# Nanobody substitutions at the surface of a bacterial MaoC family dehydratase

Target, a MaoC family dehydratase (possibly a single domain): MSENTPKTFADIDIGDDIGPVIQTVTSEIVQHYADVVRIGDRRFIDPGVAREKGFTQPIVPGPLSATLLSKLLIDHFPGWRLQTFQVSFRTPVRHGDTLNFWGNVTEKSGDEATHTAAIHCDVIVENQTGDRVIVGTATLGPRGQVSQ

Starting nanobody: QVQLQESGGGLVQPGGSLRLSCAASGFTSNIFSMGWFRQAPGKEREFVAASYLGSGVTNYADSVKGRFTISTDNAKNTVYLQMNSLNSGDTAVYYCAARVYTLGGRRYPSGRTYWGQGTQVTVSS

The predicted pose of the binder on its target:
Amino acid sequence: MSENTPKTFADIDIGDDIGPVIQTVTSEIVQHYADVVRIGDRRFIDPGVAREKGFTQPIVPGPLSATLLSKLLIDHFPGWRLQTFQVSFRTPVRHGDTLNFWGNVTEKSGDEATHTAAIHCDVIVENQTGDRVIVGTATLGPRGQVSQ
Amino acid sequence: QVQLQESGGGLVQPGGSLRLSCAASGFTSNIFSMGWFRQAPGKEREFVAASYLGSGVTNYADSVKGRFTISTDNAKNTVYLQMNSLNSGDTAVYYCAARVYTLGGRRYPSGRTYWGQGTQVTVSS
């Protein structure tokens, strides 16, 4: 049994759940991300700098949280690629927060015969207290299909 | 009817231990996470601990890390809070919380938190 088998357009239904995926965003994870993308803004890794900038503790960079959310979609739809991804950041994420990444399929459009197939999703991220961290929408198309 | 039933509260000396339980019943949707919040007199309700039932992931407030342990019996939809090394700052009404997402056939994800009625924990010499 392979969990990486591509989903077909016909197999995907409106109302399908995506996730949930749970991840605690530790200081170690943030440090690794900061090293990889070479962040110069130390408010994300240094408590003293974060306090100087008006935060009580270091926060997780928004792009890290958004990247983790996009990974939810990519992992859920093997054989598909992310076409659009639009998010709004709500509650800041602190080091050590546990995030819940969740979504659902809201619409299917186009068809495979005309190479216009698209899956539309709503997505959310919440922290351990139920606060919304990210709300957003996305579209996906099959790999090798060009956008209209 | 949806119910969250807390038990295990009481009076304890500083340095002592208590174990809280919260049993969930009447839920028709899967419970995503269960956890504990507390409220001391004149204070805002604050997060204590959470457990995500599917993954087993847990999270704790900084003030209780290393002293409190949350655990679950997923088959019974029950969450426990083992509270060790208690001090006067832990005195509060402890509330069980369950978070449910409405799934399947719906256009949008929708989450809801259900609350228990609370159980008193008093730490007093």

The site consists of β-strands and adjoining loops. The nanobody's CDR2 lies against target Ile22, Thr98 and Gln128, while CDR3 covers target Trp102, Ile124 and Glu126. Each chain is numbered sequentially, without an antibody numbering scheme.

All structures and binding outcomes are computed, and none has been tested experimentally. Each variant is built on and compared with the reference, the best design up to that point.

## CDR2 and the base of CDR3

The first variant, carrying Y52W, G56D and Y108I, comes out ahead in the prediction. Binder Trp52 keeps the tyrosine's contacts with target Ile22, Thr98 and Gln128 and extends to Asn100 and Asn127. Binder Asp56 makes no steady contact, and Ile108 gives up the tyrosine's packing against target Asp122. The larger indole plausibly covers the strands better, although its effect is not isolated. All three substitutions enter the reference.

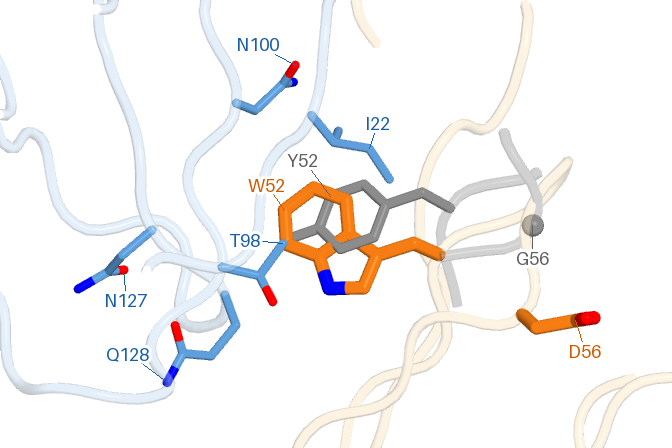
Y52W and G56D with target Ile22, Thr98, Asn100, Asn127 and Gln128, with old side chains in gray, new ones in orange and target residues in blue. Each close-up shows one of several predicted models, with close polar atoms joined by dashes; the text goes by what most predictions agree on, which may be fewer bonds.

With W52F, S55A and R99M, computed binding drops sharply, and no reliable complex is obtained. In the reference, binder Arg99 forms a salt bridge with target Glu126 and hydrogen bonds to the backbone of Asn127 and Gln128. Methionine can supply neither, and phenylalanine is smaller than Trp52, so either could be responsible. Binder Ser55 only grazes target Ile22.

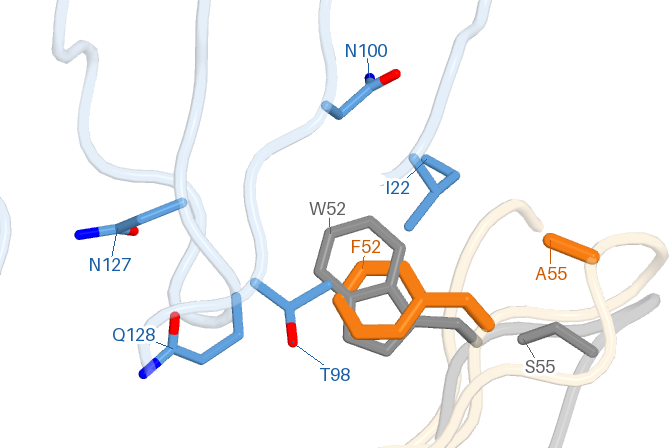
W52F and S55A with target Ile22, Thr98, Asn100, Asn127 and Gln128.

S55M, R99S and L103H also finish far behind in the prediction, with the binder's placement uncertain. Binder Ser55 and Leu103 have only marginal contacts to lose. Suspicion therefore falls on Ser99, which is uncharged and probably too short to reach target Glu126.

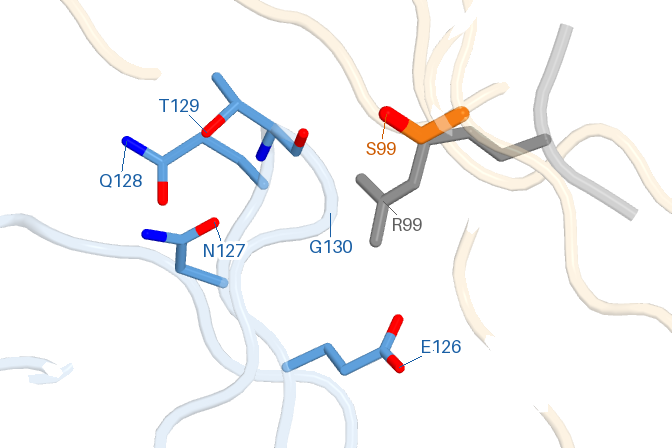
R99S with target Glu126 through Gly130.

T113N alone lowers computed binding. Neither threonine nor asparagine steadily touches the target from this CDR3 position, but binder Trp52 and Arg99 both lose their contacts with target Asn127. An indirect effect on the loop's shape is possible.

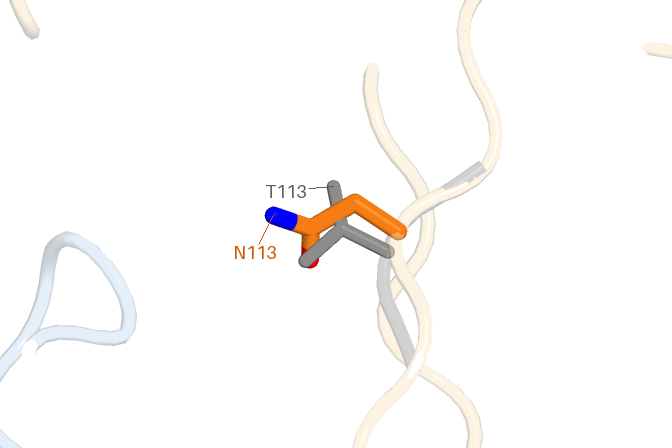
T113N, with no target residue near enough to be drawn.

Combining R99H, G104Y and P109I puts the variant far behind in the prediction and leaves no dependable pose. Histidine is shorter than binder Arg99 and mostly neutral, making it a poor partner for target Glu126. Binder Pro109, which rests on the target strands around Trp102 and Ile124, is also lost, and replacing Gly104 may restrict the loop.

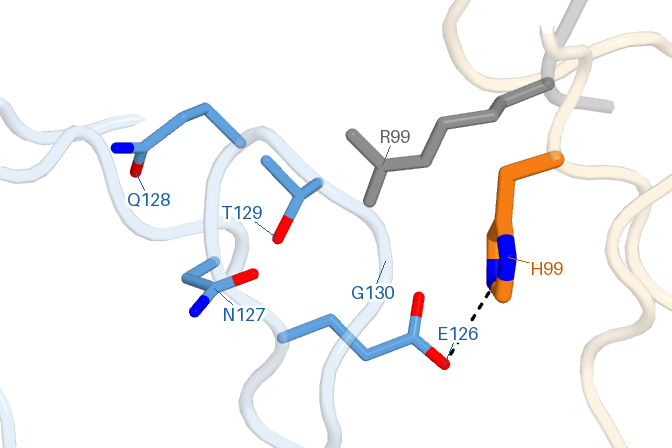
R99H with target Glu126 through Gly130.

W52H on its own sends computed binding down steeply. The smaller ring still meets target Ile22 and Thr98 but no longer reaches Asn100, Asn127 or Gln128. Binder Asn59 and Arg99 also lose hydrogen bonds to the backbone of target Gly96 and Asn127, respectively. A large ring at position 52 appears to help seat the surrounding interface.

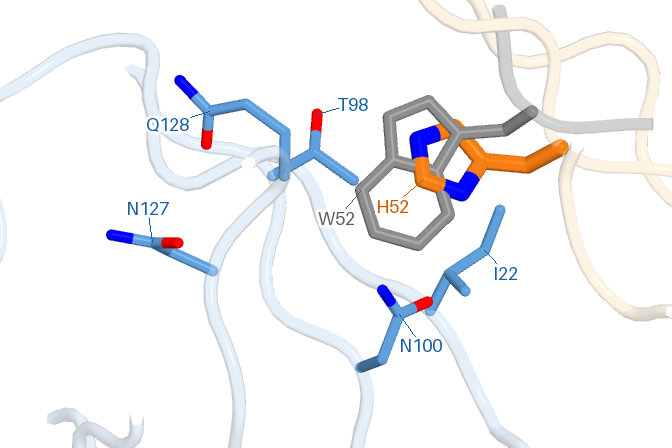
W52H with target Ile22, Thr98, Asn100, Asn127 and Gln128.

## The CDR3 loop and the CDR2 flank

R107N leaves computed binding essentially unchanged and is not retained. Binder Arg107 only brushes target Asn104 and Thr106, and asparagine likewise brushes Asn104, so little is at stake in this pose.

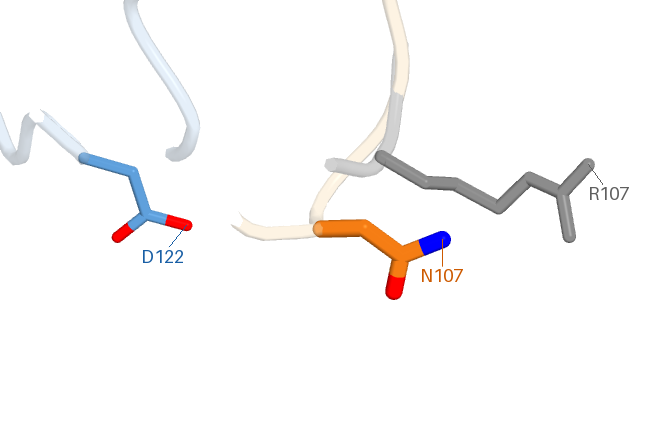
R107N near target Asp122, with the old binder overlaid on the new pose.

The variant with R99K, R106F and P109A falls far behind in the prediction and cannot be placed reliably. Lysine preserves the charge of binder Arg99 but lacks the guanidinium group that can bond to several partners at once. Alanine offers the target strands less surface than binder Pro109, while Arg106 has only a glancing contact to lose. Lysine's own effect remains unresolved.

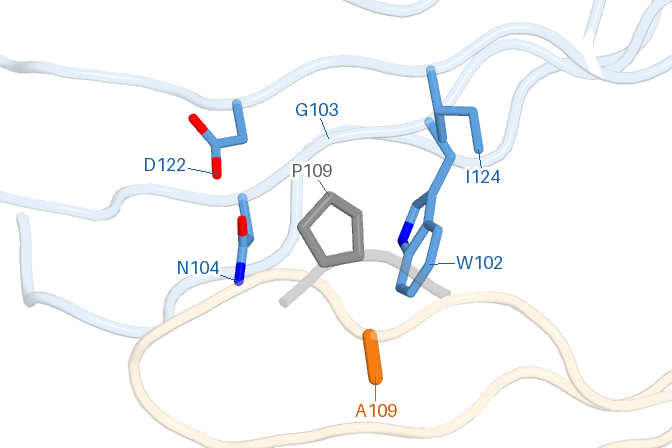
P109A with target Trp102, Asn104, Asp122 and Ile124, with the variant overlaid on the earlier pose.

Computed binding goes down heavily with V57Y, G105M and P109W, again without a credible pose. Each adds bulk near the target: binder Val57 sits against target Ile22 and Thr98, Gly105 skims Gly15 and Asn104, and Pro109 lies on the strands. Crowding or a distorted CDR3 could explain the result.

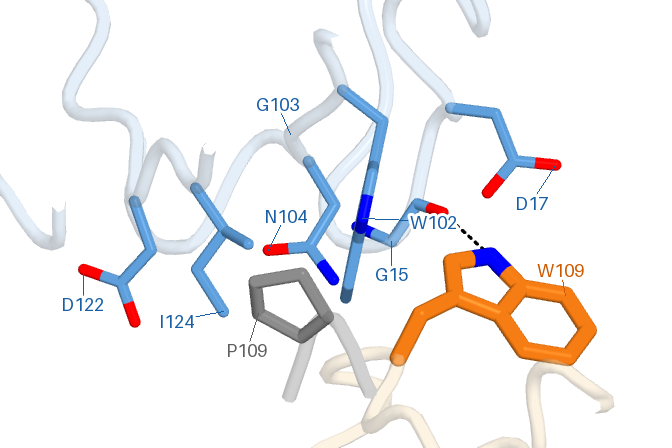
P109W with target Trp102, Gly103, Asn104, Asp122 and Ile124.

A50D, N59T and I108Y together trail by a wide margin in the prediction, yielding no trustworthy complex. Binder Asn59 hydrogen bonds to target Thr98 and the Gly96 backbone, which the shorter threonine may not reach. Binder Asp50 puts a charge where alanine lies close to target Gln128. Tyr108 merely restores the starting residue, making it a less likely cause.

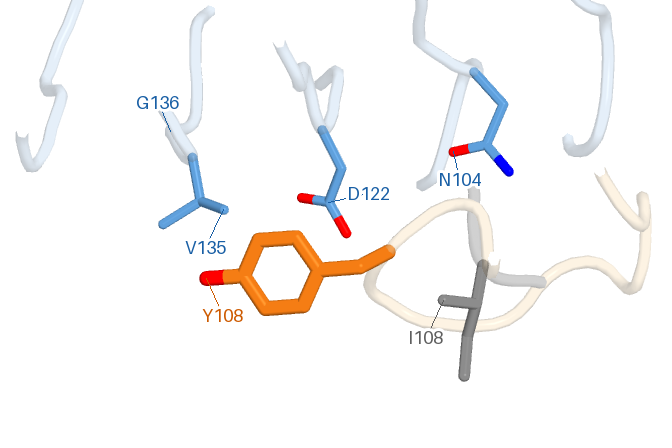
I108Y with target Asn104, Asp122, Val135 and Gly136.

R112Y alone raises computed binding. Binder Arg112 has no steady partner, whereas tyrosine packs against target Thr129 and hydrogen bonds to the Gln128 backbone. A ring with a polar tip seems well suited to this loop, and the gain comes despite binder Pro109 losing contact with target Asp122. This variant becomes the reference.

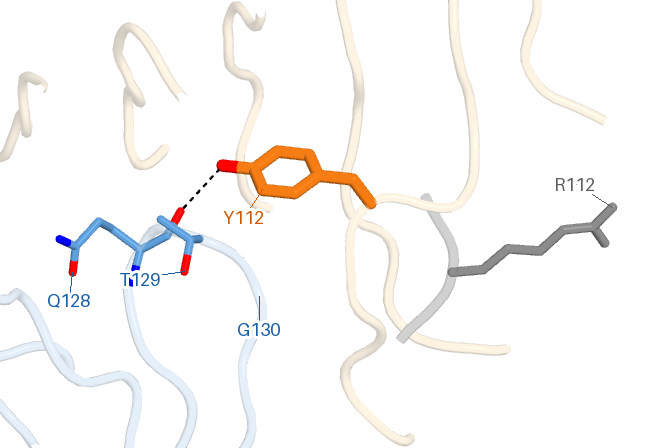
R112Y with target Gln128, Thr129 and Gly130, with the old binder overlaid on the new pose.

With W52Q, V57Y and R107N, the design comes out far behind in the prediction, its pose unresolved. Glutamine removes the broad ring of binder Trp52, and tyrosine may crowd the space that Val57 occupies beside target Ile22. Binder Arg107 now forms a salt bridge with target Asp17, so its replacement may cost more than before.

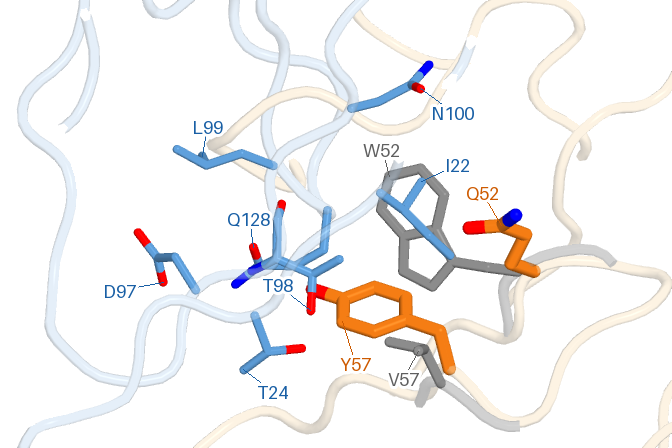
W52Q and V57Y with target Ile22, Thr24, Thr98, Asn100 and Gln128, with the variant overlaid on the earlier pose.

## The strands around target Pro20 and Trp102

S33A, L53P and Y101R move the design ahead in the prediction. Binder positions 33 and 53 make no steady contact before or after. Binder Arg101 keeps the tyrosine's contact with target Pro20 but leaves Trp102, and binder Phe32 now packs against both. Binder Trp52 gains a hydrogen bond to target Asn100 while losing contact with Asn127. The benefit may lie in this repacking, though no single substitution can be credited. All three are carried forward.

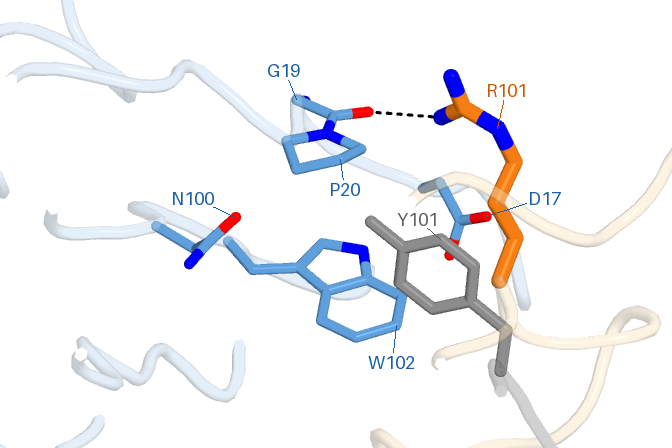
Y101R with target Asp17, Pro20, Asn100 and Trp102.

V57I makes no appreciable difference to computed binding and is not kept. Binder Ile57 meets target Ile22 just as valine does, suggesting room for an extra methyl group but no reward for it.

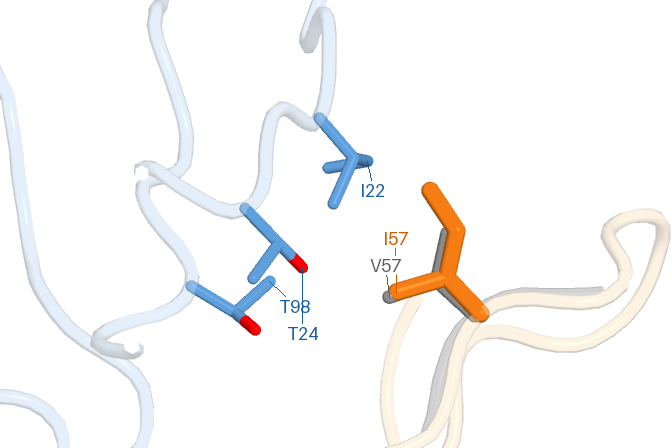
V57I with target Ile22, Thr24 and Thr98.

Computed binding goes down with F32L, V57I and T102L. Binder Leu32 touches target Ile22 in place of Pro20 and Trp102, and Ile57 shifts to target Thr98. Binder Leu102 loses the hydrogen bonds that threonine makes to target Asp17 through both side chain and backbone. Since V57I alone is neutral, the lost ring and hydroxyl are the likelier causes.

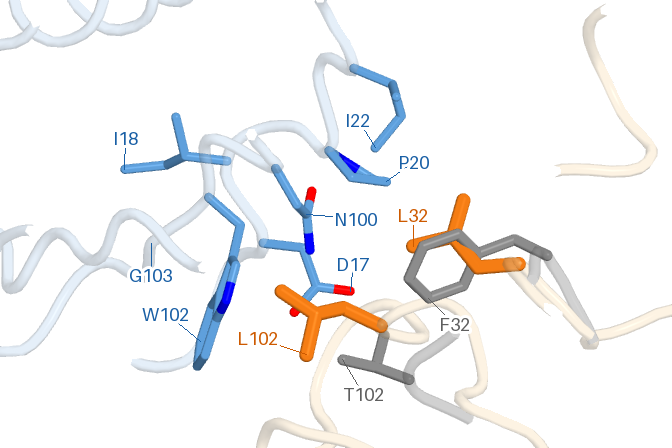
T102L and F32L with target Asp17, Pro20, Ile22 and Trp102, with the old binder overlaid on the new pose.

W52Y, L103P and I108Y leave the variant behind in the prediction. Binder Tyr52 retains target Ile22 and Thr98 but loses Asn100 and Gln128. Binder Ile108 now nestles among target Trp102, Gly103, Asn104, Val123 and Ile124; tyrosine keeps only Ile124 and adds a backbone hydrogen bond to Arg132. Binder position 103 has no steady contact either way. A new salt bridge between binder Arg101 and target Asp17 apparently fails to offset the lost packing.

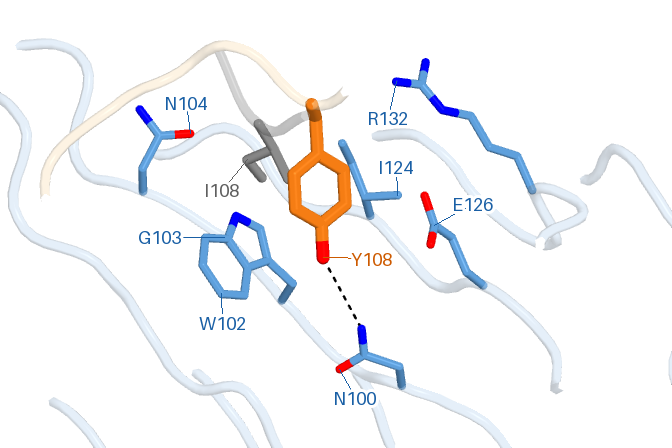
I108Y with target Trp102, Asn104, Ile124, Glu126 and Arg132.

## The resulting interface

The best design carries S33A, Y52W, L53P, G56D, Y101R, Y108I and R112Y. It comes out far ahead of the starting nanobody in the prediction, with a confidently modelled interface.

Its sequence: QVQLQESGGGLVQPGGSLRLSCAASGFTSNIFAMGWFRQAPGKEREFVAASWPGSDVTNYADSVKGRFTISTDNAKNTVYLQMNSLNSGDTAVYYCAARVRTLGGRRIPSGYTYWGQGTQVTVSS

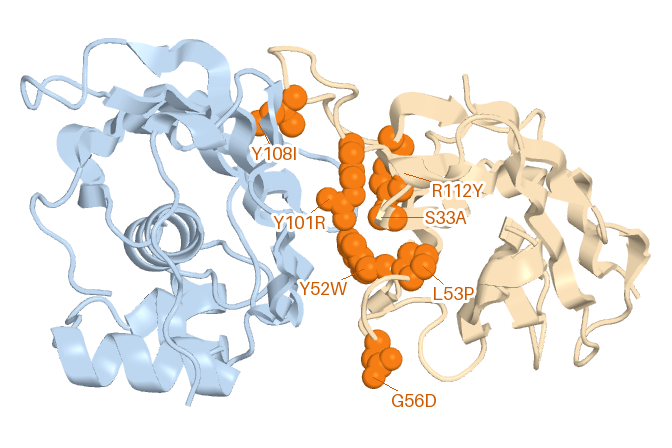
The final complex, with the target in pale blue, the binder in pale orange and side chains that differ from the start as orange spheres.

The predictions favor aromatic cover on the strands and the adjoining loop. The firmest evidence, from single substitutions, supports binder Trp52 over target Ile22, Thr98 and Asn100, and binder Tyr112 against target Gln128 and Thr129. Combined variants also point to binder Phe32 on target Pro20 and Trp102, and to compact, nonpolar Ile108 and Pro109 by target Trp102. Valine or isoleucine serves at binder position 57.

The favored polar anchors are binder Arg99 at target Glu126, binder Asn59 at target Gly96 and Thr98, and binder Thr102 at target Asp17, although none is tested alone. The predictions argue against shrinking Trp52, replacing Arg99 or Pro109, and placing tyrosine at position 57. They also favor keeping binder Thr113, even though it makes no steady contact with the target.